The starting design was a 116-residue nanobody modelled against ribosomal RNA small subunit methyltransferase G from Burkholderia pseudomallei. Every structure and binding outcome described here was computed rather than measured.

Target sequence: MTVQQRRRLPIASRETLQALLSEGAQALGVALSDAQRGALLDYVALLAKWNAVYNLTAIRDPRQMLIQHILDSLSIVPHLGAHGAAAAALDVGSGGGLPGVVLAIALPGWRVTLNDIVHKKSAFQNQAKAELKLGNLSVVTGRVETLRSGADVPAKFDVIVSRAFADLADFVTLARHLVAPGGSIWAMKGVRPDEEIGRLPDGACVKQMIRLTVPSLDAERHLIEVELDEAI

Starting nanobody: QLQLVESGGGLVQAGGSMRLSCAASGSISDDLMGWHRQAPGKQRELVAAILYEYPNYDDSVKGRFTISRDNTKNTVYLQMNSLKVEDTAVYYCARLGLFAGDNEYWGQGTQVTVSS

Residues are numbered sequentially along each chain, not by an antibody scheme. In CDR1, Asp30 made a backbone hydrogen bond to target Lys49, and Leu32 touched target Ala52. In CDR2, Leu51, Tyr52, Tyr54 and Asn56 gathered around the target helix bearing Trp50 and Val53. In CDR3, Leu98 rested on target Ala48 and Lys49, while Phe99 and Ala100 reached the target's N-terminal loop.

Each trial swapped residues in the best binder so far, the incumbent.

## Trial 1: Positions 30 and 99

On this prediction, Asp30 to Gln with Phe99 to Met would make binding weaker. The nanobody could no longer be placed reliably. Asp30 had bonded to target Lys49, and Phe99 had sat among target Ser13, Leu17, Ala45 and Pro62, so either swap could have been responsible.

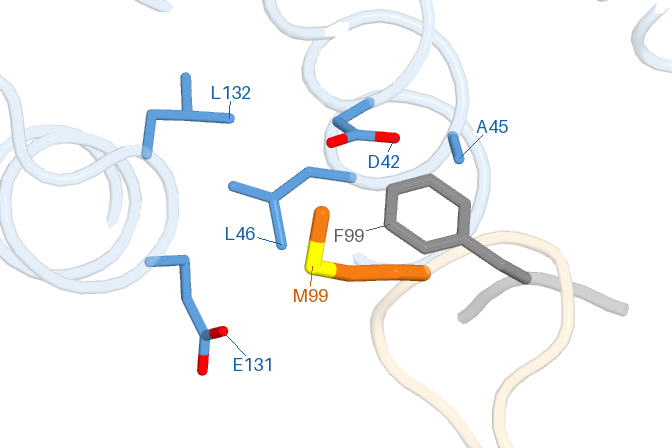
Phe99 to Met near target Asp42, Ala45 and Leu46, with the old binder overlaid on the new pose, the old side chain gray, the new one orange and target residues blue. The close-ups each come from a single predicted structure, whose polar contacts are dashed; some don't hold up in repeat predictions, and the text doesn't count them.

## Trial 2: Position 100

Ala100 to Phe: predicted binding held about steady, and the incumbent stayed. The backbone hydrogen bond to target Ala12 survived, but the pose shifted. Where alanine had touched target Ile11, Ala12 and Ser13, the ring met Arg14, Leu17, Leu41 and Ala45, apparently an even trade.

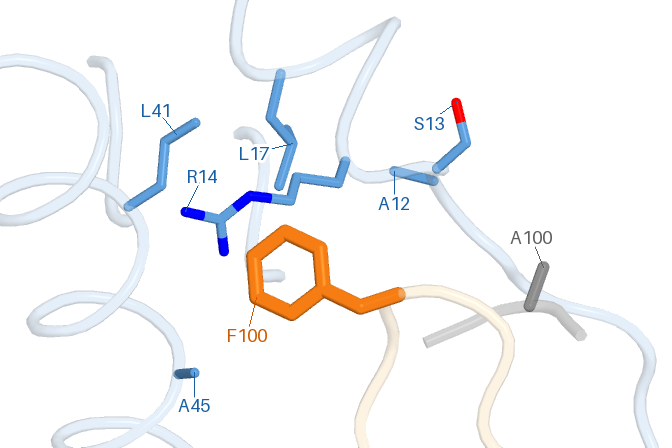
Ala100 to Phe near target Ala12, Arg14, Leu17 and Leu41, with the old binder overlaid on the new pose.

## Trial 3: Position 99

With Phe99 swapped to Trp, the nanobody ended up a weaker predicted binder. No dependable pose emerged. Perhaps the larger ring could not settle into phenylalanine's place beside target Leu17 and Ala45 in this sequence background.

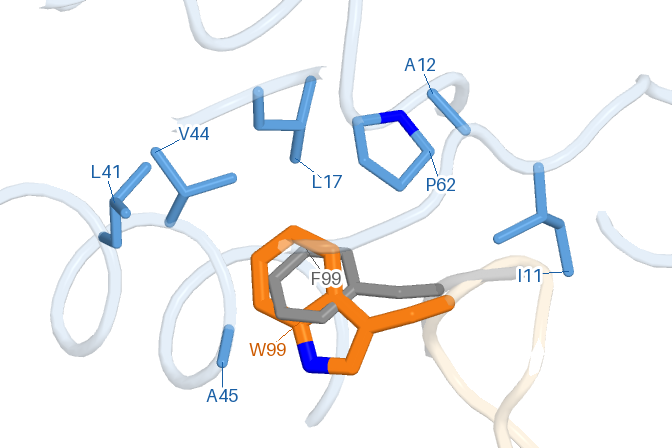
Phe99 to Trp near target Leu17, Leu41, Ala45 and Pro62.

## Trial 4: Positions 55 and 99

Pro55 to Ser with Phe99 to Trp was predicted to strengthen binding, and both swaps were carried forward. In a shifted pose, Trp99 lay against target Ala12, Ser13, Arg14, Leu17 and Ala45. Binder Leu96 reached target Leu9, and binder Leu98 gained a backbone hydrogen bond with target Ala12.

Tryptophan alone had fared worse, so serine made the difference in its presence. Contacts did not explain why, since position 55 only grazed target Val53 before and after. Removing a rigid proline may have let the nanobody settle differently.

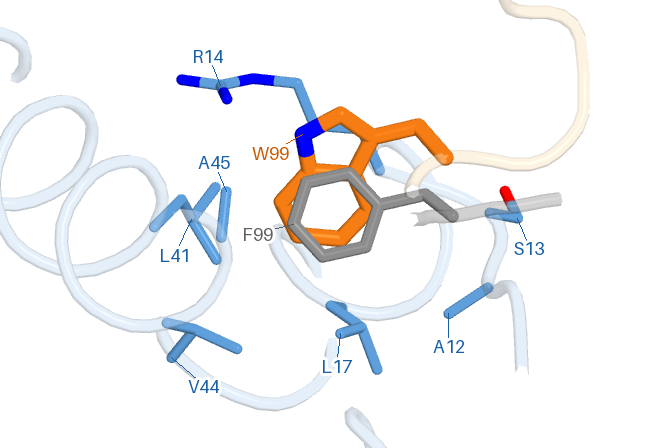
Phe99 to Trp among target Ala12, Ser13, Arg14, Leu17 and Ala45.

## Trial 5: Positions 55 and 98

Ser55 to Thr with Leu98 to Val: modelled binding probably deteriorated, and neither was kept. Threonine, like serine, hardly met the target. Valine still touched target Ala45, Ala48 and Lys49, but the pose moved and its backbone bonded to target Arg8 instead of Ala12. Binder Leu96 and Trp99 also lost contacts with the N-terminal loop, which may have outweighed new framework contacts.

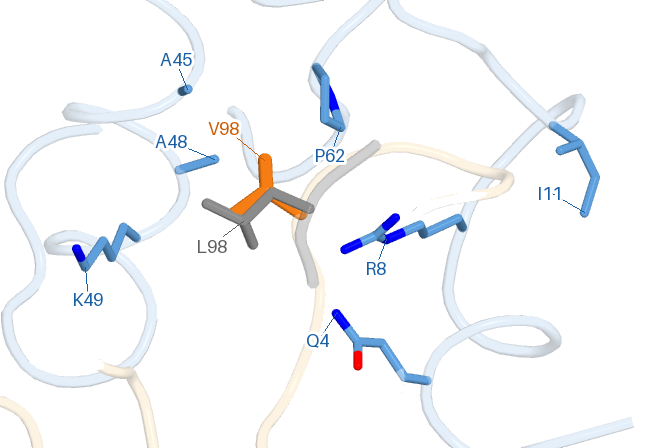
Leu98 to Val near target Arg8, Ala45, Ala48 and Lys49.

## Trial 6: Position 100

Swapping Ala100 to Glu gave a far stronger predicted binder and a new incumbent. Alanine had offered only its backbone hydrogen bond with target Ala12. Glutamate kept that bond and also lay along target Ile11, Ala12 and Ser13. It formed no salt bridge, so the benefit may have come from a longer, polar side chain fitting against the loop.

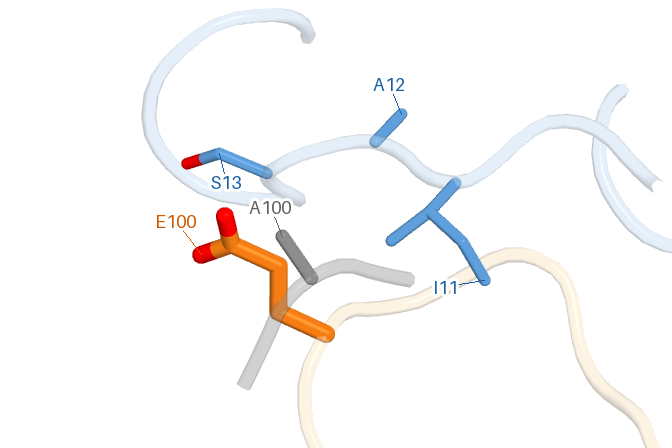
Ala100 to Glu beside target Ile11, Ala12 and Ser13.

## Trial 7: Positions 55 and 100

On this prediction, Ser55 to Thr with Glu100 to Pro would make binding far weaker. The complex had no trustworthy pose. Proline restricts the backbone and lacks an amide hydrogen, so it could have disrupted the pairing with target Ala12. That made it the likelier cause, though it was not tested alone.

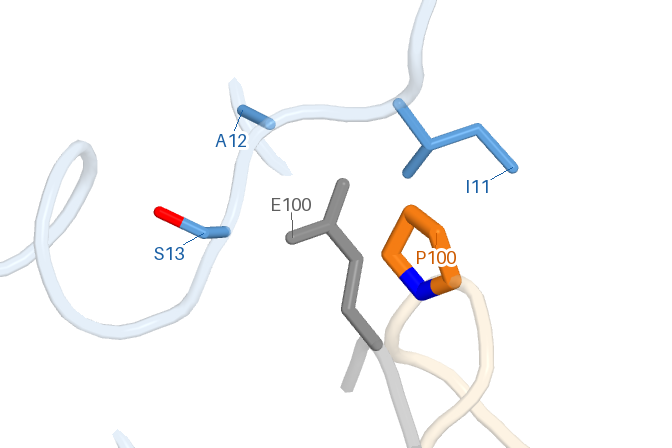
Glu100 to Pro beside target Ile11, Ala12 and Ser13.

## Trial 8: Position 58

Asp58 to Trp: computed binding improved slightly, and the swap joined the incumbent. Aspartate had formed a salt bridge with target Arg7. Tryptophan instead spread across target Gln5, Arg6 and Arg7 and hydrogen-bonded to the backbone of Arg6. A broad ring can pack well against such long side chains, though losing the salt bridge may have limited the gain.

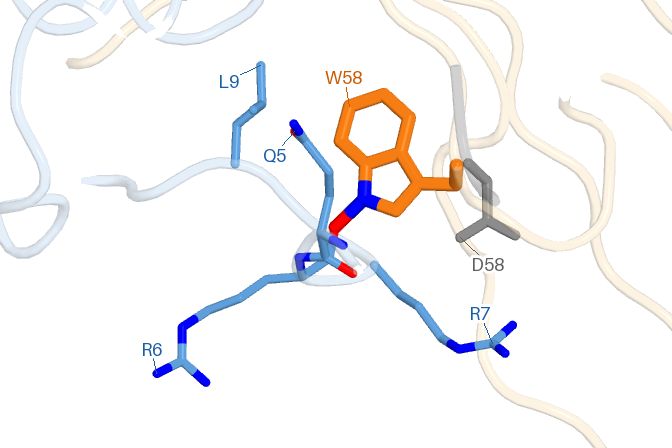
Asp58 to Trp beside target Gln5, Arg6 and Arg7.

## Trial 9: Position 98

With Leu98 swapped to Val on its own, the nanobody ended up a weaker predicted binder. Valine retained the backbone bond with target Ala12 and contact with Ala45, Ala48 and Pro62, but lost leucine's packing against target Ile11, Ala12 and Val44. It seemed too short to bridge loop and helix as fully. Binder Tyr52 also lost its hold on target Gln127.

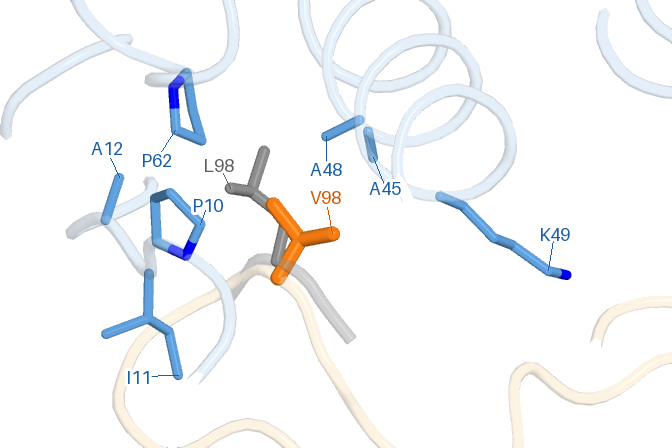
Leu98 to Val near target Ile11, Ala12, Ala45, Ala48 and Pro62.

## Trial 10: Position 51

Leu51 to Glu was predicted to make binding far weaker. Leucine had nestled against target Lys49, Trp50 and Val53, whereas the variant could not be docked with confidence. Burying a charge on this largely hydrophobic patch was probably costly, even with a lysine nearby.

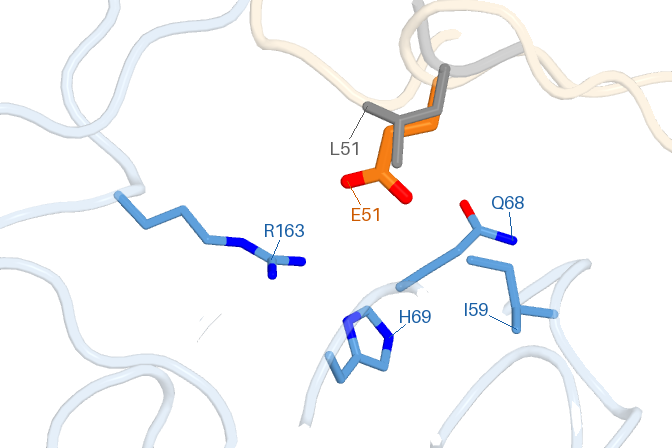
Leu51 to Glu near target Ile59, Gln68, His69 and Arg163, with the old binder overlaid on the new pose.

## Trial 11: Position 100

Glu100 to Ala: predicted binding deteriorated versus the incumbent. The backbone bond with target Ala12 remained, but the packing along target Ile11, Ala12 and Ser13 disappeared. This mirrored trial 6 and suggested that the glutamate side chain still mattered with Trp58 in the binder.

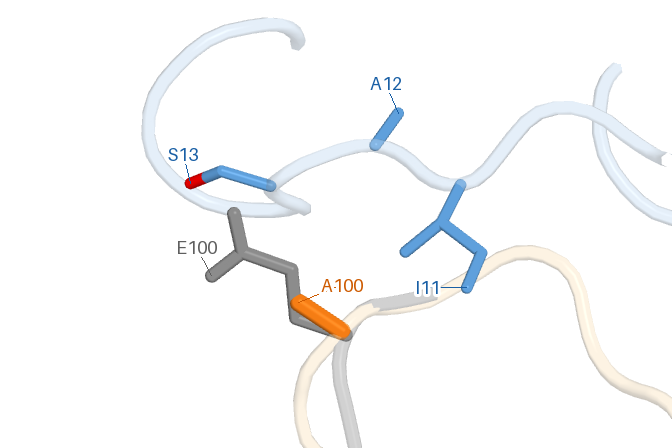
Glu100 to Ala beside target Ile11, Ala12 and Ser13.

## Trial 12: Position 54

Swapping the binder's Tyr54 to Leu left it a far weaker binder in the prediction. Tyrosine had rested on target Trp50 and Val53, and without it the pose became uncertain. Hydrophobicity alone seemed insufficient here: the flat ring, its reach or its hydroxyl may have been needed.

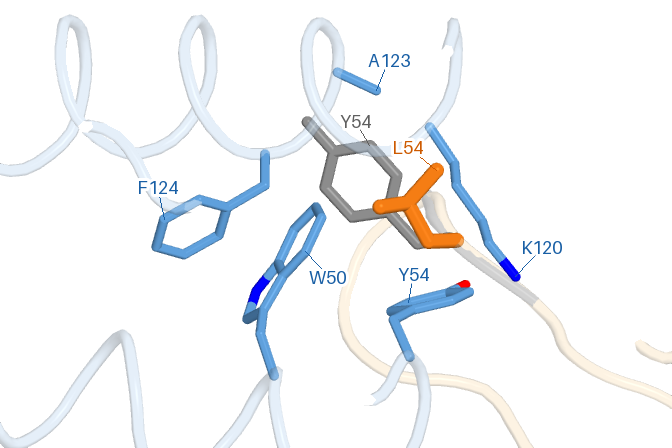
Binder Tyr54 to Leu near target Trp50, Tyr54, Lys120 and Phe124, with the old binder overlaid on the new pose.

## Trial 13: Position 51

On this prediction, Leu51 to Trp would make binding far weaker. No reliable arrangement replaced leucine's fit against target Lys49, Trp50 and Val53. Tryptophan was probably too bulky, and together with the glutamate result, this pointed to a site sensitive to both size and polarity.

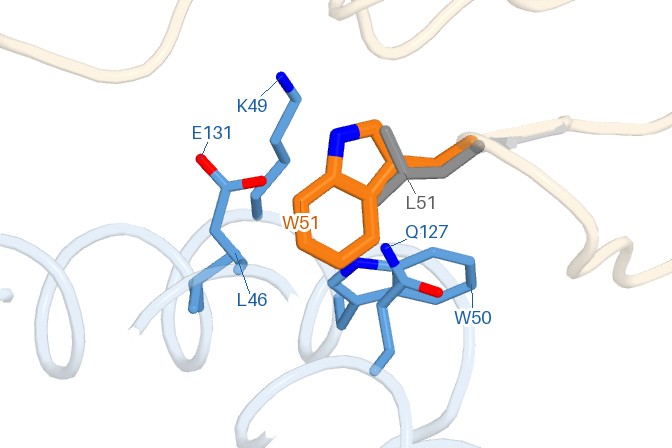
Leu51 to Trp near target Leu46, Lys49 and Trp50, with the old binder overlaid on the new pose.

## Trial 14: Positions 52 and 98

Tyr52 to Lys with Leu98 to Val: modelled binding fell below the incumbent's. Tyrosine had leaned on target Trp50 and Gln127 and hydrogen-bonded to the latter, while lysine only brushed them. Valine again gave up packing against target Ile11, Ala12 and Val44. Since valine alone had already fared worse, lysine's share was unclear.

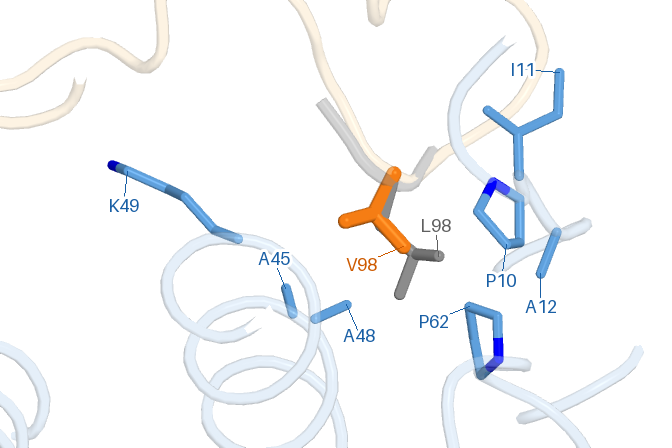
Leu98 to Val near target Ile11, Ala12, Ala45 and Pro62.

## Trial 15: Position 100

With Glu100 swapped to Tyr, the nanobody ended up a far weaker predicted binder. Glutamate's fit along target Ile11, Ala12 and Ser13 gave way to an unresolved pose. Ring size alone was an unlikely explanation, because the starting design had tolerated phenylalanine here. However, that ring had used target Arg14, Leu17, Leu41 and Ala45, a surface now occupied by binder Trp99, so the neighbors may have competed for space.

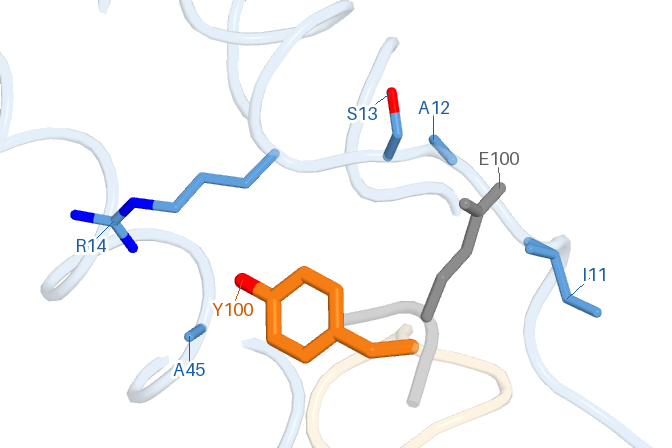
Glu100 to Tyr near target Ile11, Ala12, Ser13 and Arg14.

## The best design

The incumbent from trial 8 ranked highest, carrying Pro55 to Ser, Asp58 to Trp, Phe99 to Trp and Ala100 to Glu. Its predicted binding was far better than the starting design's, with moderate confidence in the modelled interface.

Final nanobody: QLQLVESGGGLVQAGGSMRLSCAASGSISDDLMGWHRQAPGKQRELVAAILYEYSNYWDSVKGRFTISRDNTKNTVYLQMNSLKVEDTAVYYCARLGLWEGDNEYWGQGTQVTVSS

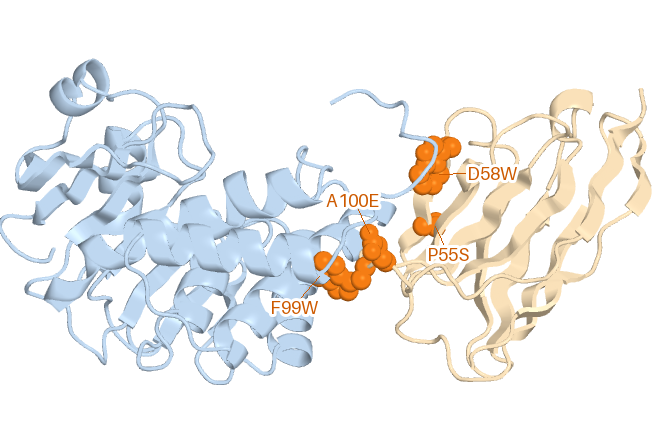
The final complex, with the target pale blue, the binder pale orange and side chains that differ from the start as orange spheres.

## What this target wants

The predictions favored a binder that held both the target's N-terminal loop and the helix around its Trp50. In CDR3, that meant leucine at 98 to span the two, tryptophan at 99 against target Leu17 and Ala45, and glutamate at 100 along the loop. The backbones of binder positions 98 and 100 both bonded to target Ala12. Trp99 was favored with serine at 55 but not with proline there.

In CDR2, the predictions preferred a medium-sized hydrophobic leucine at 51 and an aromatic tyrosine at 54, both against target Trp50 and Val53. Tryptophan at 58 added a little. Binder Tyr52 supplied packing and a hydrogen bond, though its value was never isolated.

The clearest swaps to avoid, on these predictions, were glutamate or tryptophan at 51, leucine at 54 and, alongside Trp99, tyrosine and probably proline at 100. Shortening Leu98 to Val or Glu100 to Ala carried a smaller but clear predicted cost.